Design review of a minibinder against a Thauera terpenica DNA methyltransferase

The target was methylated-DNA--[protein]-cysteine S-methyltransferase from Thauera terpenica, a member of a DNA repair enzyme family.

Target sequence, possibly a single domain: MSDLDAVIALPFGPLGIRSAGAELSELIFLAPDSTLQEPENDTARAAAVALHAWFDDPAAALALPLRACGTPFQRRVWAAISAIPPGQTRSYGELARQLGSAARAVGQACGANPFPLIVPCHRVTSAQGLGGFAHSSGGWLLEVKRWLLRHEGAT

Starting binder, 64 residues: DRRRLRRRRLELRAAEIFLRAIRAQRERGDPSDSYYIVNPDGRPVPVSYEEAIRYFEAIIRRLR

The predicted pose of the binder on its target:
């Protein structure tokens, strides 16, 4: 469970960082009461510094080396999500039409995203509202999604 | 102003740390054909070691 290389505080809540060599392998939204953890290696430290600077100044650019992963379909979904600008959203159905797929398959690929926040799956919504987030449709994860959308001016 | 200068210093330090780590990984001969870099507009793209190194070198030159 706690094989994270850092747990840092961001304005929406704690974020876990997992690294592999010079790359980030996963970012994980964590429950609000999670214990913070100082970075255990240089890659995690650099990510923590970059993320803190980015949230302190919304005009800051963010450059993180992310380990590629996922099936070819997952990567196509994540690329389509990454093209959604801050302040905008797309529905699961819209993305499915763009990708020649179905909303359910897109939703599952969104939930499998190892880099939430950076691959901005919080910008994907249902036709009737926020939809799910990280395989969840309620609780503190939805509050993170709401915070991120408001922070970006999408709501 | 002072907030922009502090941000610039932190971004520079992070980029230098990443560049050192990427160069060390390449020197060891670790394969990597799946590096993703988040573009300024938030879009990750796959890159080689050489592309990642050039990317962070350019950031460092811009921020110094």

The site centered on a target helix bearing A46, V49, A50 and A53, with loops around A22 and from A63 to L66. The binder laid its first helix along the target helix, while its two strands and second helix met the neighboring surface. Every structure and outcome here was computed, and none was measured. All mutations were in the binder, each trial starting from the best design so far, called the reference.

Trial 1 combined Y36N in the first strand with D41M in a loop. Y36 had rested on target L66, and D41 had grazed target P86. What the pair did to predicted binding was leave it about as it was. N36 hydrogen-bonded to the target's L66 backbone, M41 found no stable partner, and binder P44 left target S82. Gains and losses may have canceled, and the reference stayed.

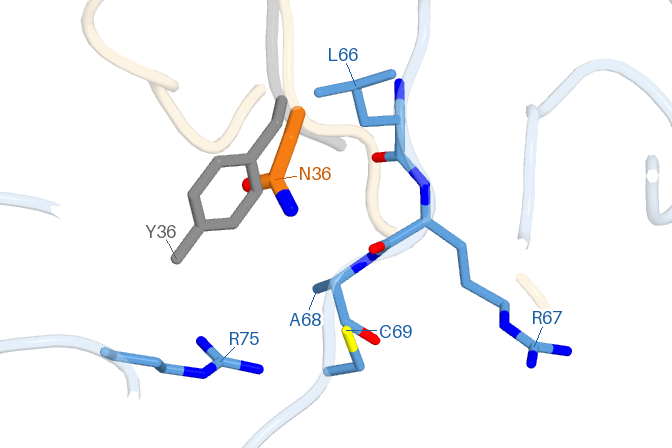
Y36N beside target L66, R67, A68 and R75, with the old side chain gray, the new one orange and target residues blue. Dashes in these pictures mark polar contacts in a single prediction; the text counts only contacts that most of the models share.

Trial 2 made F18Y in the first helix and V38S in the first strand. F18 had sat among target A46, A47, L64 and P65, and V38 against target I118. Built from the reference, this variant was predicted to be the weaker binder. It could not be placed reliably on the target. Either new hydroxyl may have been costly to bury in nonpolar surroundings.

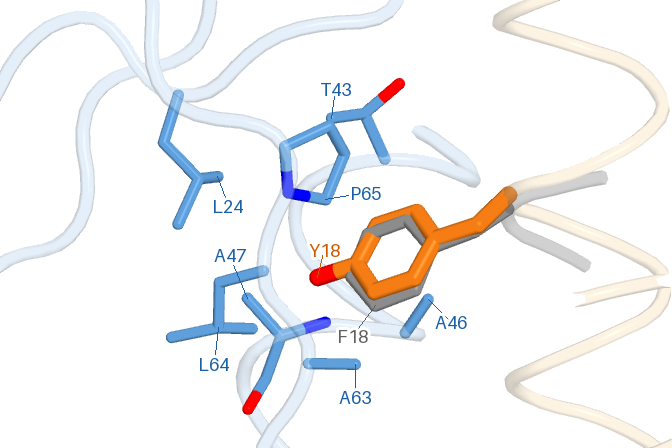
F18Y among target A46, A47, L64 and P65.

Trial 3 paired Y35F in the first strand with F56L in the second helix. Y35 had contacted target A22, E23 and P65, and F56 target A63. The verdict was essentially unchanged predicted binding. F35 only skimmed target L64 through A68 and L56 only brushed A63, while binder E11 reached target A60. Neither original side chain seemed indispensable.

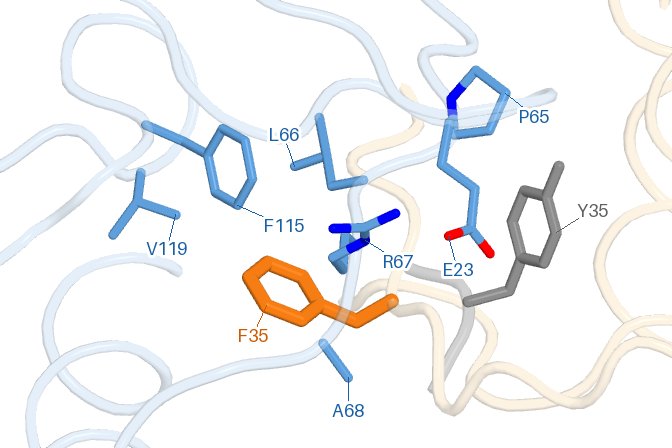
Y35F near target E23, P65, L66 and A68.

Trial 4 placed R20I and Q25P in the first helix. R20 had lacked a regular partner, whereas Q25 had lain against target A22 and hydrogen-bonded to its backbone. Their computed effect was to weaken binding. No dependable pose emerged. Proline cannot make glutamine's side-chain bonds and tends to disrupt helices, which made it the likelier cause, though it was not tested alone.

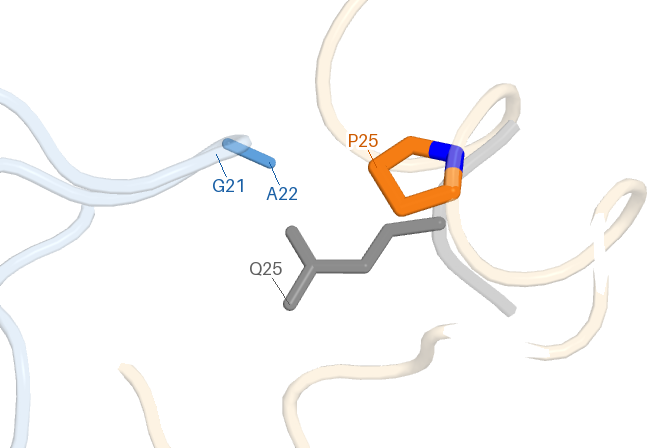
Q25P beside target G21 and A22.

Trial 5 introduced V38W and, in the second helix, I59L. V38 had leaned on target I118, and I59 had just reached target A63. The variant was modelled as neither stronger nor weaker than the reference. W38 met target L62 and I118 and hydrogen-bonded to the I118 backbone, while L59 grazed target A61. There was apparently room for a large ring, but the added contacts brought no clear benefit.

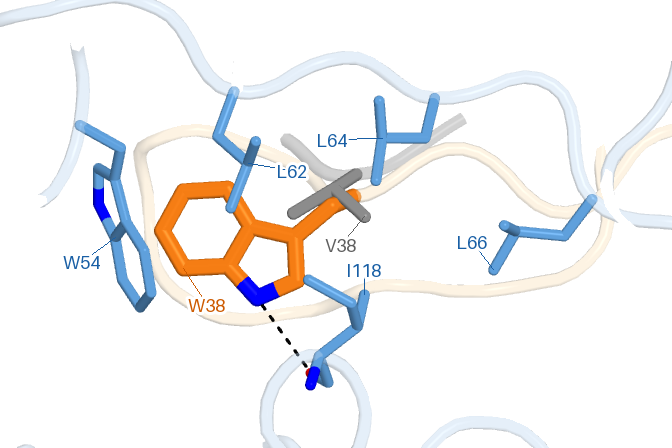
V38W among target W54, L62 and I118.

Trial 6 joined S34W in a loop to P44L in the second strand. S34 had brushed target L66 and A68, and P44 had rested on target S82. The predicted verdict was little change in binding, so neither mutation was kept. W34 settled against target A68 and L44 against target V119. These nonpolar contacts may only have replaced what was given up.

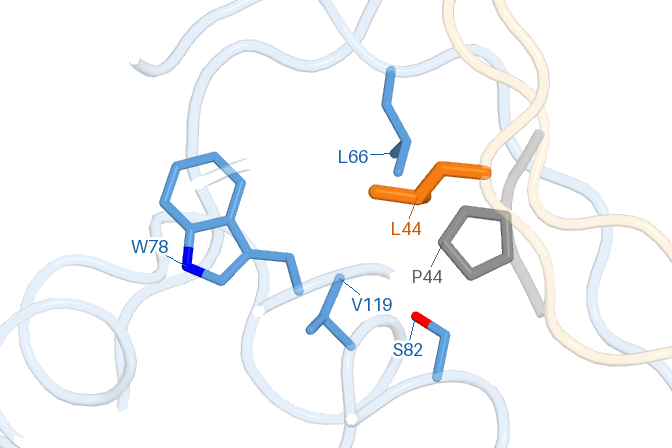
P44L near target L66, W78, S82 and V119.

Trial 7 made S34K and Y36I, where S34 had lightly touched target L66 and A68 and Y36 had lain on L66. Together they left expected binding about where it stood. K34 met target E23, and I36 only skimmed target L64 and L66. The aromatic ring at binder position 36 again appeared dispensable.

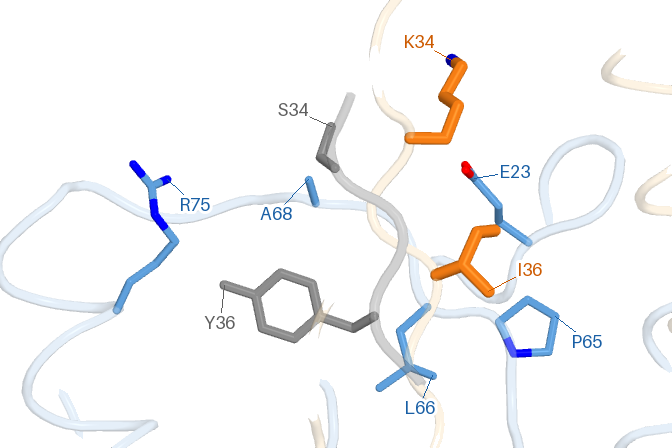
Y36I and S34K near target E23, P65, L66 and A68.

Trial 8 combined A14M in the first helix with R43G in the second strand. A14 had fitted against target A46, V49 and A50, and R43 had grazed target S82. Compared with the reference, this was the weaker binder in prediction. Its placement was too uncertain to read contacts. Methionine may have crowded the closely spaced helices, or glycine may have loosened the strand.

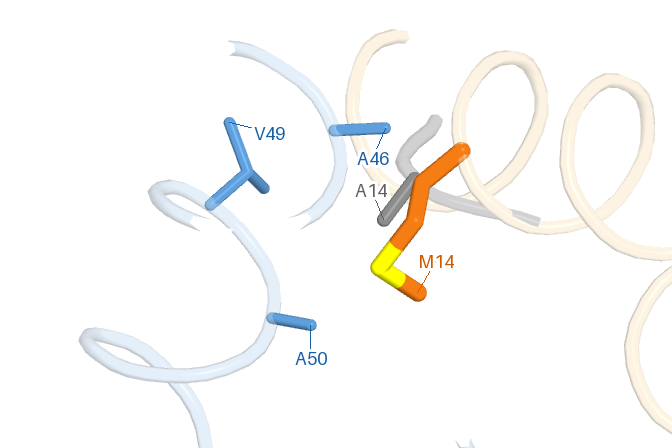
A14M facing target A46, V49 and A50.

Trial 9 changed neighbors in the first strand, with Y36L and I37V. Y36 had rested on target L66, and I37 had brushed target L64 and P65. The verdict was improved predicted binding, and this design became the reference. L36 made only light contact with target L64 and P65, and V37 with L64, so the contacts did not explain the gain. The smaller side chains may have let the strand settle better, but neither could be credited separately.

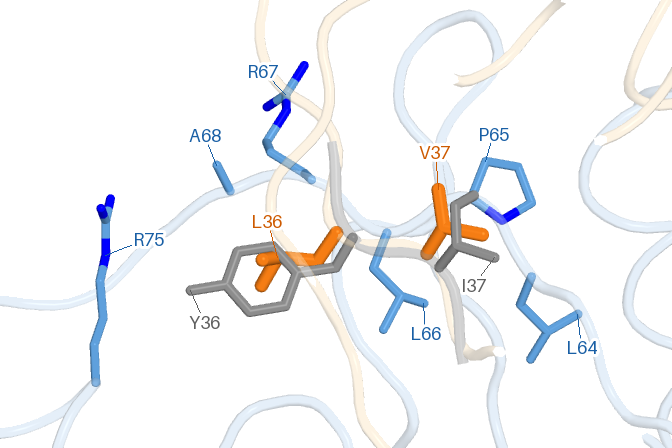
Y36L and I37V along target L64 through A68.

Trial 10 tested Q25R with V38M. In the new reference, Q25 had touched target G21 and A22 and bonded to the A22 backbone, while V38 had grazed target L62. What these mutations did to modelled binding was weaken it. R25 formed a salt bridge with target E23 and M38 brushed target L62 and A63, but binder R7 left target A60 and binder I22 left target A22. The new charge pair perhaps could not repay a looser fit around A22.

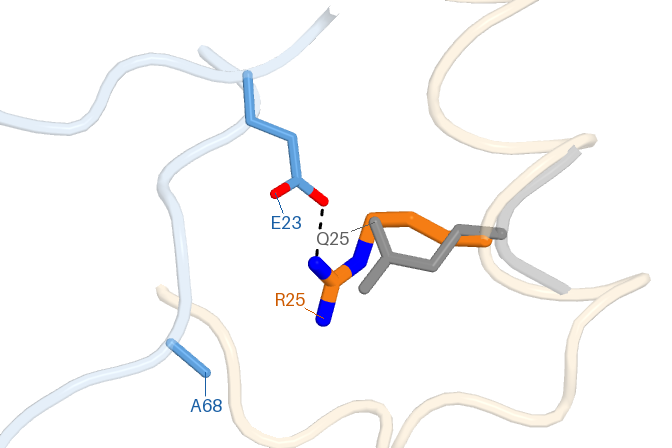
Q25R near target E23 and A68, with the old binder laid onto the new pose.

Trial 11 put E11D and A21L into the first helix. E11 had hydrogen-bonded to the backbone of target A61, and A21 had sat against target A22. The variant was predicted to bind far more weakly than the reference, and no trustworthy pose was found. Leucine may have been too bulky for so close an approach, although the shorter reach of aspartate could also have mattered.

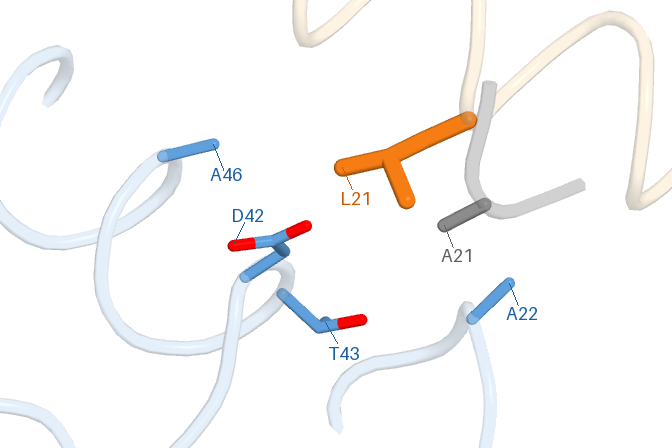
A21L among target A22, D42, T43 and A46.

Trial 12 paired R7E in the first helix with I59Y. R7 had contacted target A60 and formed a salt bridge with target D57, and I59 had grazed target A63. The computed verdict was roughly unchanged binding. Neither new residue held a steady contact, and the binder shifted. It lost hydrogen bonds to the target's A61 and A22 backbones, while binder E11, A21 and Q25 found target A53, P65 and E23, respectively. That rearrangement may have offset the missing salt bridge.

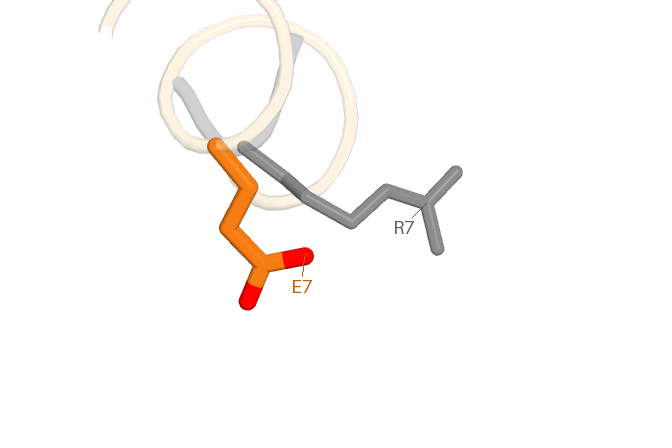
R7E, with the old binder laid onto the new pose and no target residue close enough to draw.

Trial 13 made R43L and F56Y. R43 had lain against target S82 and A83, and F56 against target A63. Their effect was to leave predicted binding much as it was. Both new residues kept those partners, and Y56 added a hydrogen bond to the A63 backbone. The charge at binder position 43 seemed unnecessary, and the new bond may merely have replaced one to water.

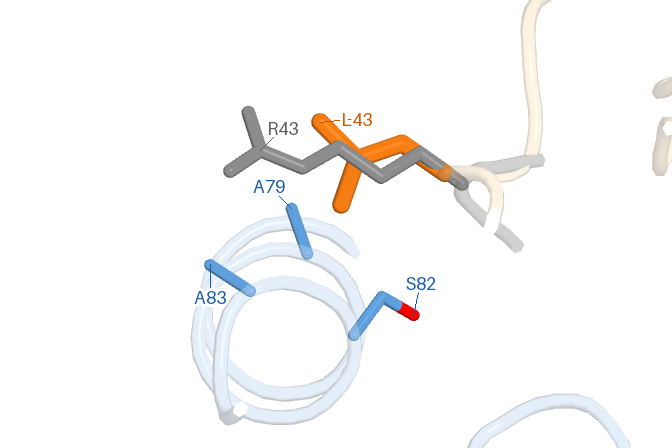
R43L beside target A79, S82 and A83.

Trial 14 introduced R13E and I17F in the first helix. R13 had brushed target R45, and I17 had rested on target D42 and A46. Toward the target, the variant was expected to be about as strong as the reference. F17 added target T43 and binder V38 gained target L62, but binder R7, E11 and I22 lost their holds on target A60, A61 and A22. Contact appeared to be redistributed without net benefit.

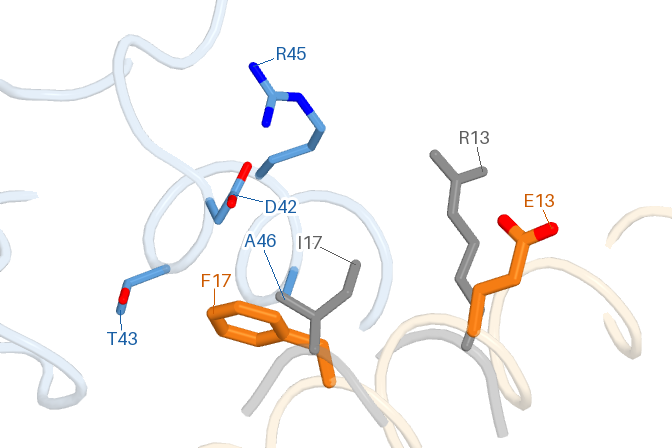
I17F and R13E near target D42, T43, R45 and A46.

Trial 15 combined F18Y with I59K. F18 had occupied the pocket of target A46, A47, L64 and P65, and I59 had just reached target A63. The verdict was greatly reduced predicted binding, with no reliable pose. Both variants carrying F18Y had now fared poorly, suggesting that this pocket disfavored a hydroxyl, though the accompanying mutations could have contributed.

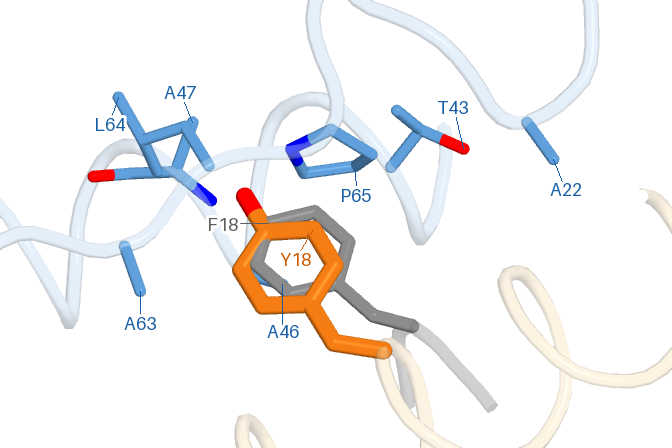
F18Y surrounded by target T43, A46, A47, L64 and P65.

Trial 16 made R7Y and L10I in the first helix. R7 had paired with target D57 and touched A60, and L10 had lain on target V49 and A53. What the mutations did to computed binding was weaken it. Y7 met target D56 and D57 without a salt bridge, I10 kept leucine's partners, and binder R43 left target S82. Since trial 12 had tolerated losing the bridge, the ring's bulk or isoleucine's poorer fit in a helix may have been responsible.

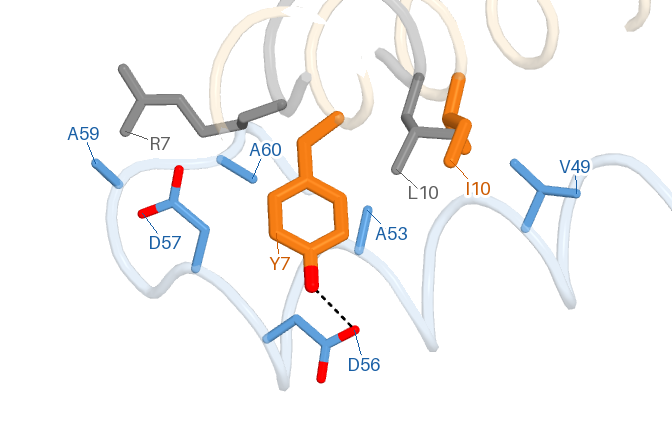
R7Y and L10I facing target V49, A53, D56 and D57.

Trial 17 tested E11L with I17T. E11 had bonded to the backbone of target A61, and I17 had contacted target D42 and A46. The variant was the stronger binder in prediction and became the reference. L11 lay against target A50 and A53, T17 kept isoleucine's partners, binder R7 moved from target A60 to A53, and binder I22 left target A22. Covering the alanine-rich surface with leucine was a plausible reason, though its effect was not separated from threonine's.

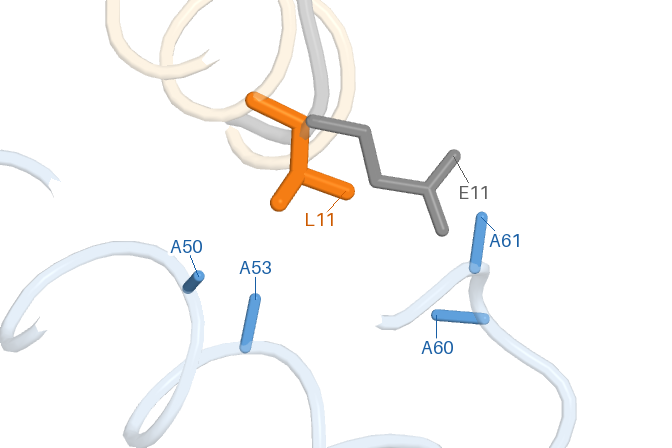
E11L near target A50, A53, A60 and A61.

Trial 18 joined A14Y to D33Y in a loop. A14 had nestled against target A46 and V49, while D33 had made no lasting contact. The verdict was a large drop in modelled binding. Y14 met target A46 and A50, and Y33 reached target A68, R75 and W78, but the pose shifted. Binder R7, L11 and F56 lost target A53, A50 and P65, respectively. As suspected with methionine, bulk at position 14 probably disturbed the fit between the helices.

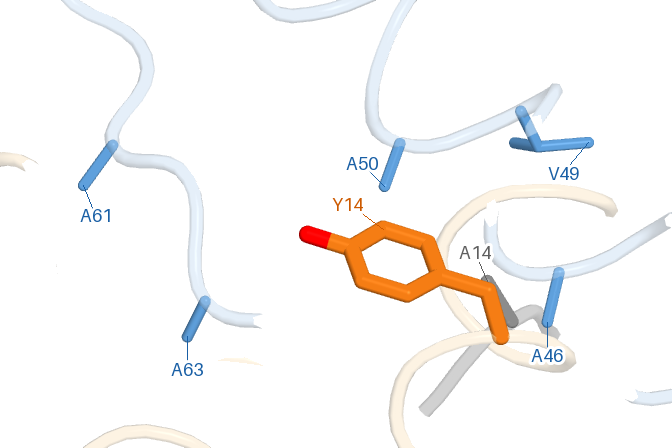
A14Y facing target A46, V49 and A50.

Trial 19 made P44L and P46E in the second strand. P44 had only skimmed target L66, S82, I118 and V119, and P46 had lacked a stable partner. Their predicted effect was to strengthen binding greatly, and both were kept. L44 fitted against target W78 and V119, its backbone hydrogen-bonding to target S82, and E46 formed a salt bridge with target R75. The backbone of binder G42 bonded to target S82 and A83, although binder Q25 lost its bond to target A22. Replacing proline frees a backbone NH, which may have helped the strand engage. P44L had brought no gain alongside S34W in trial 6, so the benefit likely depended on E46 or on the mutations adopted since.

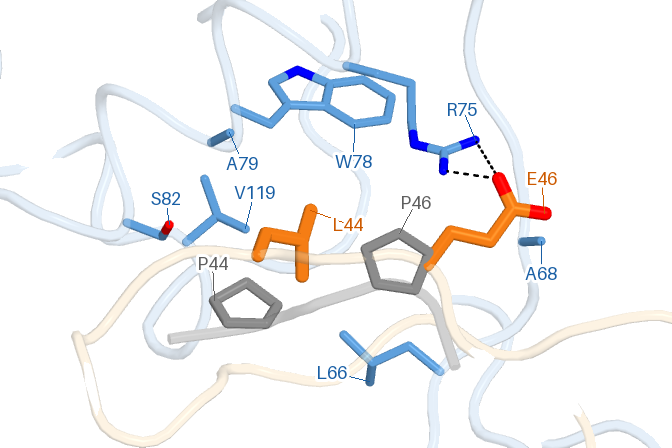
P44L and P46E beside target R75, W78, S82 and V119.

The design from trial 19 was the best overall, carrying E11L, I17T, Y36L, I37V, P44L and P46E. It was predicted to bind far better than the start, with a confidently modelled interface.

Final sequence: DRRRLRRRRLLLRAAETFLRAIRAQRERGDPSDSYLVVNPDGRLVEVSYEEAIRYFEAIIRRLR

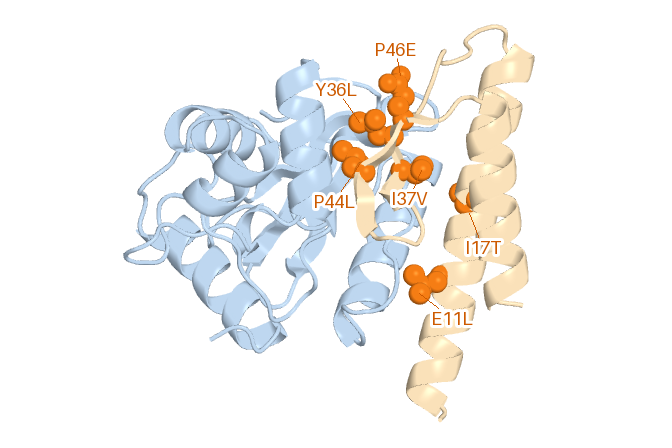
The whole final complex, with the target pale blue, the binder pale orange and side chains that differ from the start as orange spheres.

The predictions favored a close, mostly nonpolar fit along the target helix. On the binder, that meant leucines at 10 and 11 over target V49, A50 and A53, alanines at 14 and 21, and phenylalanine at 18 between target A46, A47, L64 and P65. Glutamine at 25 suited the target's A22 loop, while position 17 accepted several side chains. Along the strands, the favored pairs were leucine at 36 with valine at 37, the former finally bonding backbone to backbone with target L66, and leucine at 44 with glutamate at 46, matching the target's W78 and V119 patch and its positive R75.

The predictions argued against bulk at binder positions 14 and 21, a hydroxyl at 18, and proline or arginine at 25, though each was inferred from paired mutations. Larger aromatic rings at 17, 34 and 38 added contacts without a clear predicted gain, and a new salt bridge did not guarantee one either. The favored designs kept the first helix closely seated while adding complementary contacts around it.